# Side-chain changes in a minibinder against 5-carboxymethyl-2-hydroxymuconate isomerase

The target is 5-carboxymethyl-2-hydroxymuconate isomerase from Thalassospira.

Target sequence: MPILTLTVSPALVEPLTLVADDVADHLLGIIREHLAPRAGTEQIMFVPALEVVRGCALLAKLEHRASESRSMEIRKACADAIAHFLAQKFATSVRVRLIALDPQNIGASDIGVEAGL

Starting binder sequence: SRRLIVNRRLRALLRFVRSLLRKAKALQGKDKDLVKTVVETMEKFRKYAEEVRDDVDPDVAKEIRELYRSVMKFAKRVLQ

Predicted complex (target, then binder):
């Protein structure tokens, strides 16, 4: 269930588009290494901001189920890995937030979730 | 139109790679990962520009060639 949303400042939309596959693959690797999700449950989306009025040029939010294996130390290491990768790749400011969600507070419905869609 | 969209994208990429090169030069090439990023990004940029060459404005094509030469000259100097 890890859902990574990368919000991208307007100036970085085309640079990100140029290297989107590389960035997605690297981010997926970081998620798998630190959060060990079930295969095929990860989602990564790139979202253009209309404008960044205040804050960083890149904002990564990774929402995931809380679990005992996903300690604060692991979540901080994951956030650091994502931040360092993106900051190095785009030479820009980055904000990263891992957000652990209590499973009993998640109402979910998935349609058409198959490998390869 | 497609030509307008392509050249808008190419100009955004020009600005970005120029920004990367300026940052790498400000550090005098000491950040080897940044220098590698500049080169890799420039190579992918050049490849995209070739793929869309039929839609590229002549002045944009010239700017891309000049930027490529600047990136490679800088990288050659600092990676030796």
């Amino acid at each position: 269930m890890p859902i990574l949303t990368l919000t991208v400042s307007p100036a970085l939309v085309e640079p990100l588009t140029l290297v989107a596959d590389d960035v997605a693959d690297h981010l997926l690797g970081i998620i798998r290494e630190h959060l060990a999700p079930r295969a095929g449950t990860e989602q990564i989306m790139f979202v253009p901001a209309l404008e960044v009025v205040r804050g960083c040029a890149l904002l990564a939010k990774l929402e995931h189920r809380a679990s005992e294996s996903r300690s604060m130390e692991i979540r901080k290491a994951c956030a650091d890995a994502i931040a360092h990768f993106l900051a190095q790749k785009f030479a820009t400011s980055v904000r990263v937030r891992l957000i652990a969600l209590d499973p009993q507070n998640i109402g979910a419905s998935d349609i058409g979730v198959e490998a390869g869609l | 139109s497609r030509r307008l969209i392509v050249n808008r994208r190419l100009r955004a990429l020009l600005r970005f790679v120029r920004s990367l090169l300026r940052k790498a030069k400000a550090l005098q090439g000491k950040d080897k990962d940044l220098v590698k990023t500049v080169v890799e990004t420039m190579e992918k940029f050049r490849k995209y520009a070739e793929e869309v060459r039929d839609d590229v404005d002549p002045d944009v094509a010239k700017e891309i060639r000049e930027l490529y030469r600047s990136v490679m000259k800088f990288a050659k100097r600092v990676l030796q």

Every structure and binding effect described here was predicted by computation, and none was measured.

## 1. Positions 16 and 44

The first variant changed the binder's F to M at position 16 and K to R at position 44. F16 had rested against target L12, P15 and F90, while K44 lay against target L18 and formed a salt bridge with D22.

Predicted affinity was far lower than for the starting design, which remained the running best. No reliable binding arrangement emerged, so contacts could not show which change was responsible.

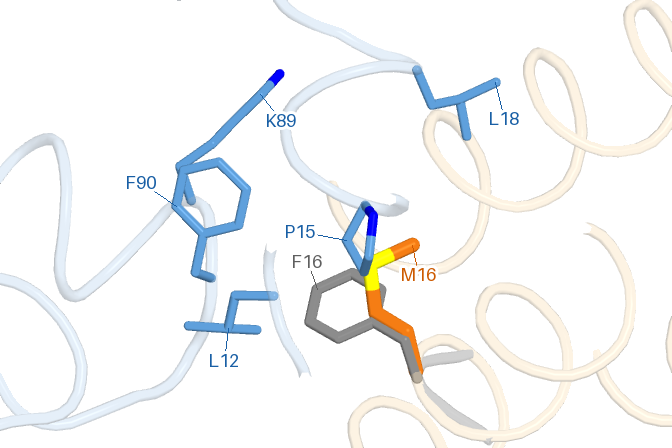
F to M at binder position 16, laid onto the earlier pose near target L12, P15 and F90, with the old side chain gray, the new one orange and target residues blue. The close-ups each come from a single predicted structure, whose polar contacts are dashed; a bond that most other predictions lack is treated as absent in the text.

## 2. Positions 13 and 37

The binder changes were L to I at position 13 and T to N at position 37. L13 had touched target E14, P15 and L18, and T37 had touched target K89.

Predicted affinity rose, making this the running best. I13 still met E14 and L18, while N37 hydrogen-bonded to target K89, including its backbone. Binder R9 also gained a hydrogen bond to target T17. Asparagine's amide plausibly suited the polar groups of K89, but neither change was tested alone.

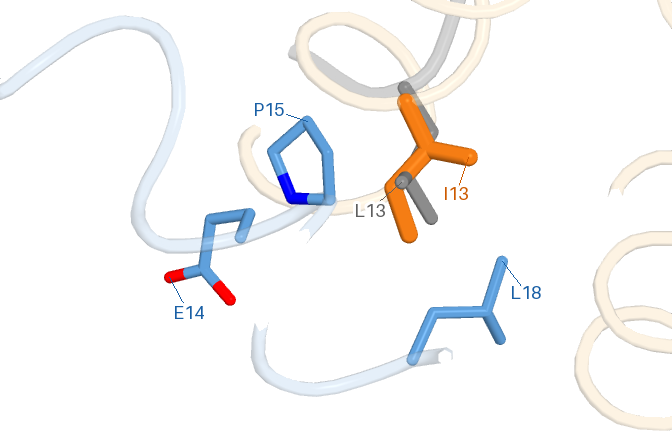
L to I at binder position 13, with target E14, P15 and L18.

## 3. Positions 20 and 45

Next came L to M at binder position 20 and F to I at position 45. L20 had only grazed target K89, F90 and A91, and F45 had grazed L18.

The pair gave much lower predicted affinity and was dropped. M20 settled against target A91, I45 remained marginal, and binder N37 lost a hydrogen bond to K89. These small shifts hardly explained so large a loss.

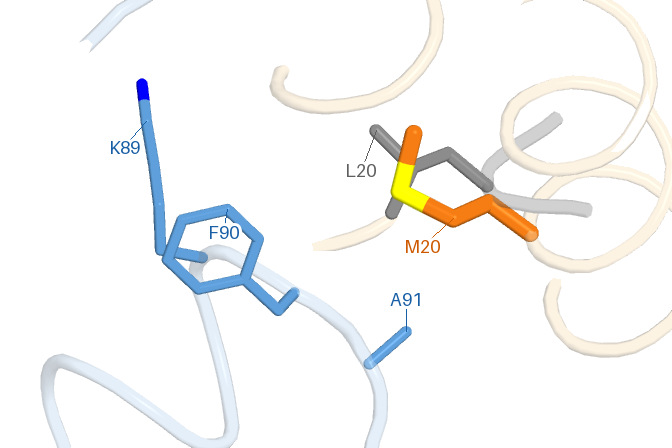
L to M at binder position 20, with target K89, F90 and A91.

## 4. Position 9

This variant changed R to H at binder position 9. R9 had lain against target E14, forming a salt bridge with it and a hydrogen bond with T17.

Predicted affinity fell steeply, and the running best stood. The binder took a different pose, with H9 hydrogen-bonded to the backbone of target L117. Shorter and mostly uncharged, histidine probably could not replace the charge pairing that helped position the first helix.

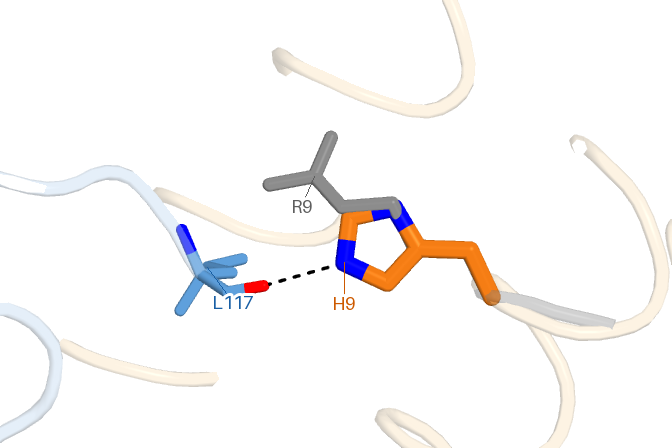
R to H at binder position 9, with the old binder laid onto the new pose beside target L117.

## 5. Position 41

The change was T to F at position 41, in the binder's second helix. T41 had scarcely reached target L18, V19 and K89.

With higher predicted affinity, this variant became the running best. F41 pressed against target P15, V19 and F90, probably covering a hydrophobic patch that threonine was too small to fill. Binder E40 gained a salt bridge to target K89, though it also came near the like-charged D22.

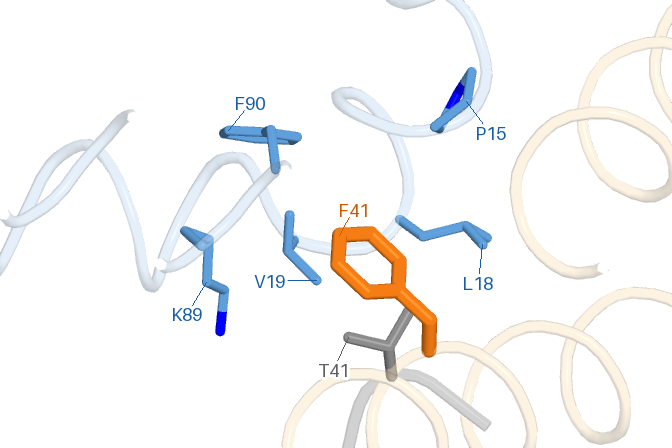
T to F at binder position 41, with target P15, V19 and F90.

## 6. Positions 23 and 44

Two binder lysines changed: K to S at position 23 and K to Q at position 44. K23 had hydrogen-bonded to the backbone of target A91. K44 had touched target L18 and V19 and paired with D22.

Predicted affinity was lower, so neither change was kept. S23 made no stable contact, and Q44 touched only L18. Losing the hydrogen bond, the salt bridge or both could have accounted for the decline.

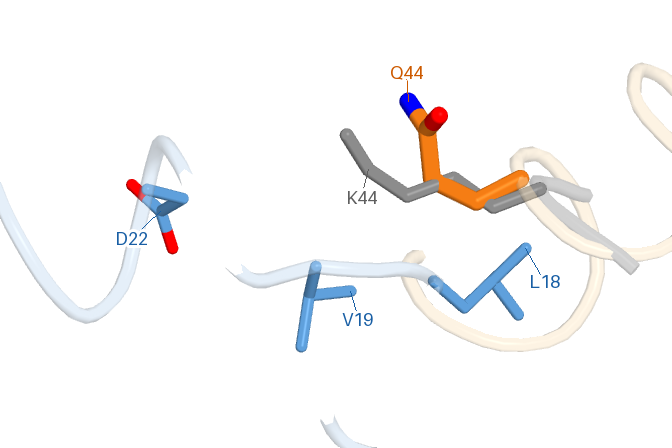
K to Q at binder position 44, with target L18, V19 and D22.

## 7. Positions 34 and 41

Here the binder took L to I at position 34 and F to M at position 41. L34 had brushed target A91, while F41 had covered P15, V19 and F90.

The running best held, as predicted affinity was lower. I34 stayed peripheral, and M41 retained only target V19. A flexible chain may have covered the patch less well than a ring, although position 34 could also have contributed.

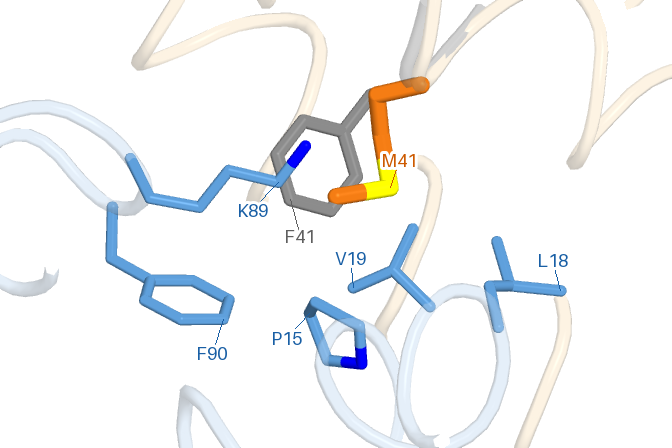
F to M at binder position 41, with target P15, V19 and F90.

## 8. Positions 9 and 16

This variant combined R to Y at binder position 9 with F to L at position 16. R9 had engaged target E14 and T17, and F16 had met L12, P15 and F90.

Far lower predicted affinity ruled it out. The model found no dependable placement for the binder. Removing both a charge and a large nonpolar contact may have left the first helix poorly anchored.

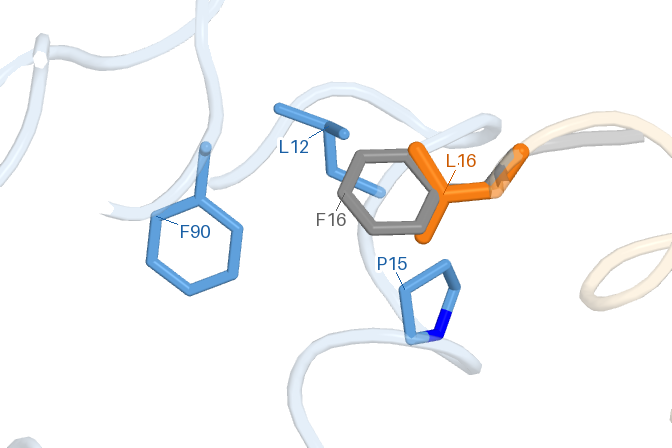
F to L at binder position 16, laid onto the earlier pose near target L12, P15 and F90.

## 9. Position 20

The sole change was L to I at binder position 20, where leucine had lightly touched target F90 and A91.

Predicted affinity was essentially unchanged, and the running best kept L20. I20 made the same faint contacts, suggesting that this edge position tolerated either isomer.

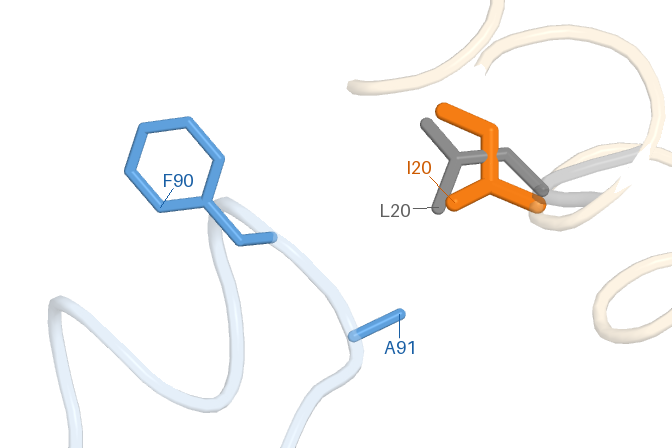
L to I at binder position 20, with target F90 and A91.

## 10. Position 41

This time the binder change was F to D at position 41, removing the ring that sat on target P15, V19 and F90.

Predicted affinity was much lower, and F41 stayed. D41 formed a salt bridge with target K89 but gave up the hydrophobic contacts. A charge pair apparently could not repay the loss of that nonpolar coverage.

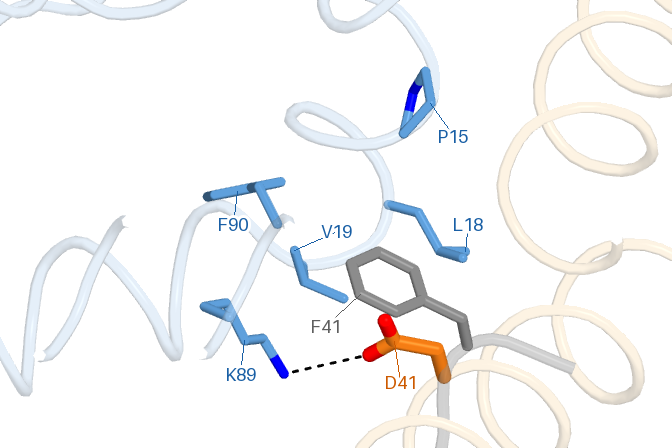
F to D at binder position 41, with target P15, V19, K89 and F90.

## 11. Position 13

The variant changed I to D at binder position 13. I13 had nestled against target E14, P15 and L18.

It was discarded with sharply lower predicted affinity. D13 hardly reached those residues, binder R9 lost its salt bridge to E14 and hydrogen bond to T17, and binder A12 lost contact with E14. A carboxylate likely suited neither the nonpolar surface nor the neighboring acid.

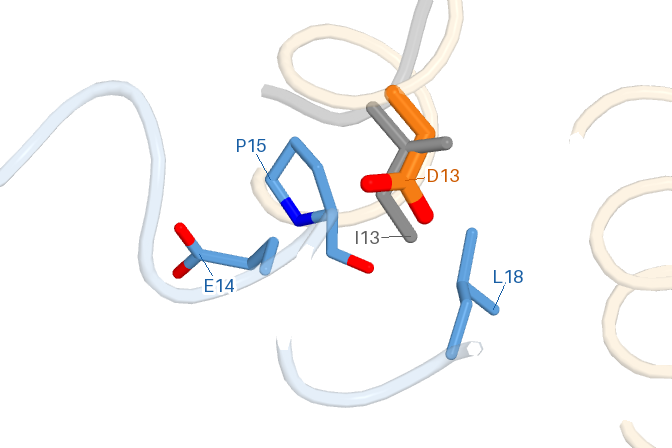
I to D at binder position 13, with target E14, P15 and L18.

## 12. Positions 41 and 44

The binder changes were F to V at position 41 and K to Y at position 44. F41 had covered target P15, V19 and F90, while K44 had met L18, V19 and D22.

Predicted affinity dropped a long way, leaving the running best in place. V41 merely brushed target L18. Y44 kept L18 and V19 but had no positive charge for D22. Both losses probably mattered, though their shares were unknown.

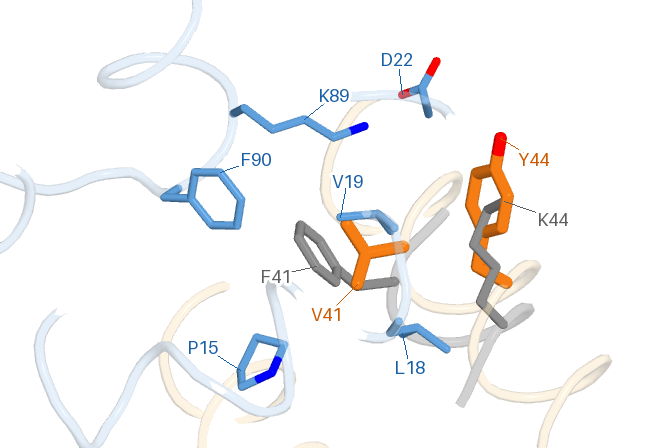
F to V at binder position 41 and K to Y at position 44, with target P15, L18, V19, D22 and F90.

## 13. Positions 2 and 41

This variant paired R to I at binder position 2 with F to T at position 41. R2 had made no lasting target contact, whereas F41 had lain on target P15, V19 and F90.

Lower predicted affinity meant it was not carried forward. I2 made no stable contact either, T41 only skimmed target L18 and V19, and binder E40 lost its salt bridge to K89. Reversing the gain of variant 5 was the likeliest explanation.

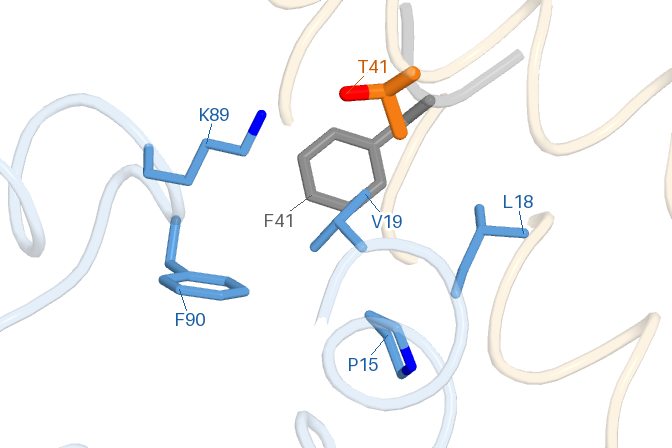
F to T at binder position 41, with target P15, L18, V19 and F90.

## 14. Positions 41 and 44

F to T at binder position 41 now came with K to D at position 44. F41 had contacted target P15, V19 and F90, and K44 had touched L18 and V19 and paired with D22.

Predicted affinity was far lower, and both changes were dropped. T41 grazed target L18, and D44 touched only that residue. The loss exceeded that of variant 13, suggesting an added cost from replacing the partner of D22 with another acid.

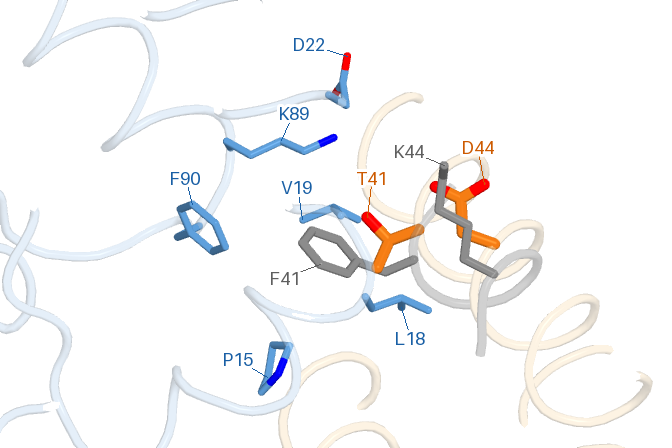
F to T at binder position 41 and K to D at position 44, with target L18, V19, D22 and F90.

## 15. Positions 34 and 48

The binder took L to M at position 34 and Y to K at position 48. L34 had been in slight contact with target A91, and Y48 with target L18.

Predicted affinity was higher, and this became the running best. M34 had no stable target contact, while K48 lay against L18. Binder N37 regained a hydrogen bond to K89, though R9 lost its bond to T17. Lysine's hydrocarbon stem may have suited L18, but the two changes were not separated.

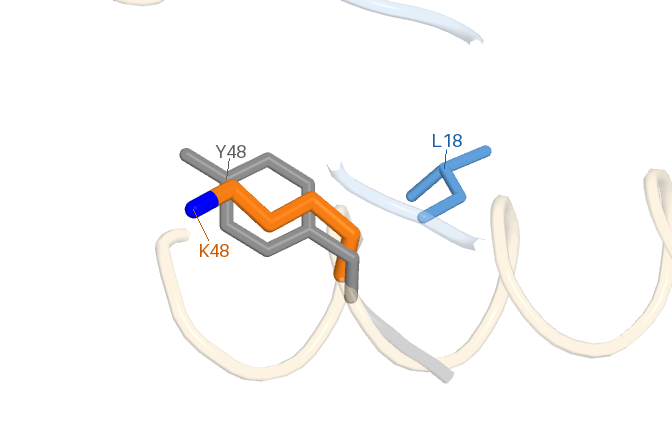
Y to K at binder position 48, with target L18.

## 16. Position 41

The change was F to L at binder position 41, whose ring by now touched target P15, V19, K89 and F90.

Much lower predicted affinity kept the running best as it was. L41 reached only V19. Being hydrophobic was apparently not enough, and the patch seemed to need the ring's breadth.

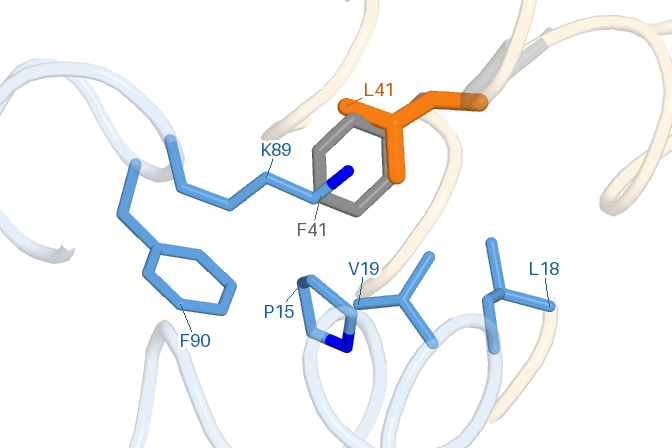
F to L at binder position 41, with target P15, V19, K89 and F90.

## 17. Position 16

This variant changed F to H at binder position 16, which had faced target L12, P15 and F90.

Predicted affinity was lower, so F16 was retained. H16 touched the same residues, so lost contacts did not explain the result. Its more polar ring was probably costlier to bury against nonpolar side chains.

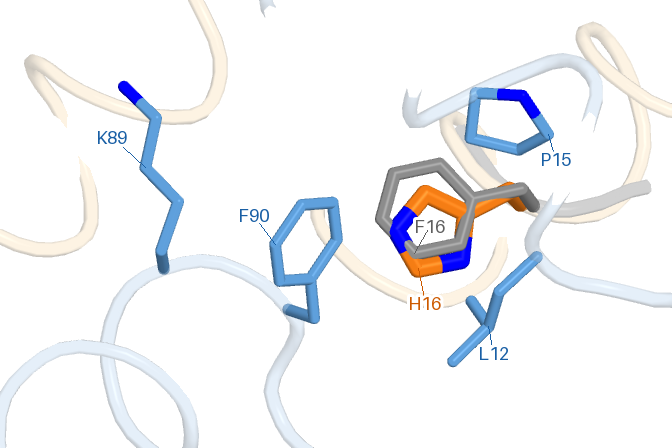
F to H at binder position 16, with target L12, P15 and F90.

## What the target wants

The overall best was variant 15, with a confidently modelled interface and far higher predicted affinity than the start. It carried I13, M34, N37, F41 and K48.

Final binder sequence: SRRLIVNRRLRAILRFVRSLLRKAKALQGKDKDMVKNVVEFMEKFRKKAEEVRDDVDPDVAKEIRELYRSVMKFAKRVLQ

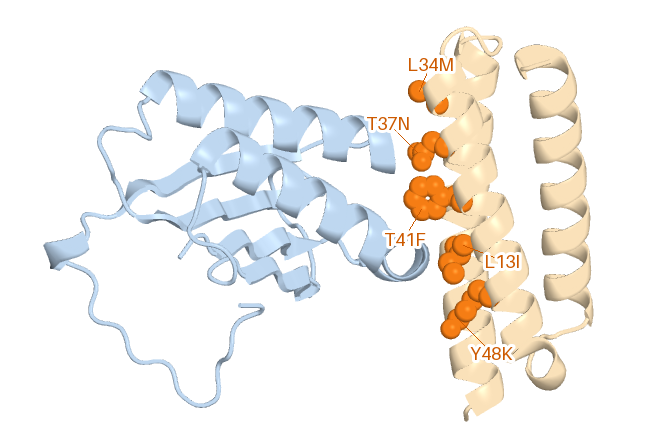
The final complex, with the target pale blue, the binder pale orange and side chains that differ from the start as orange spheres.

The predictions favor a hydrophobic center formed by binder F16 and F41, one from each helix, over target L12, P15, V19 and F90. Beside them, binder position 13 wants a nonpolar side chain against target P15 and L18.

Around that center, they favor long, positively charged side chains facing the target's acids: binder R9 for E14 and, on evidence from paired changes only, K44 for D22. Binder N37 and E40 offer hydrogen bonds and a negative charge to target K89, while K23 reaches the backbone of A91 and K48 leans on L18. These supporting contacts were never tested singly.

The predictions argue against acids at binder positions 13, 41 and probably 44, against giving up the arginine at 9, and against trading either central phenylalanine for something smaller, more flexible or more polar.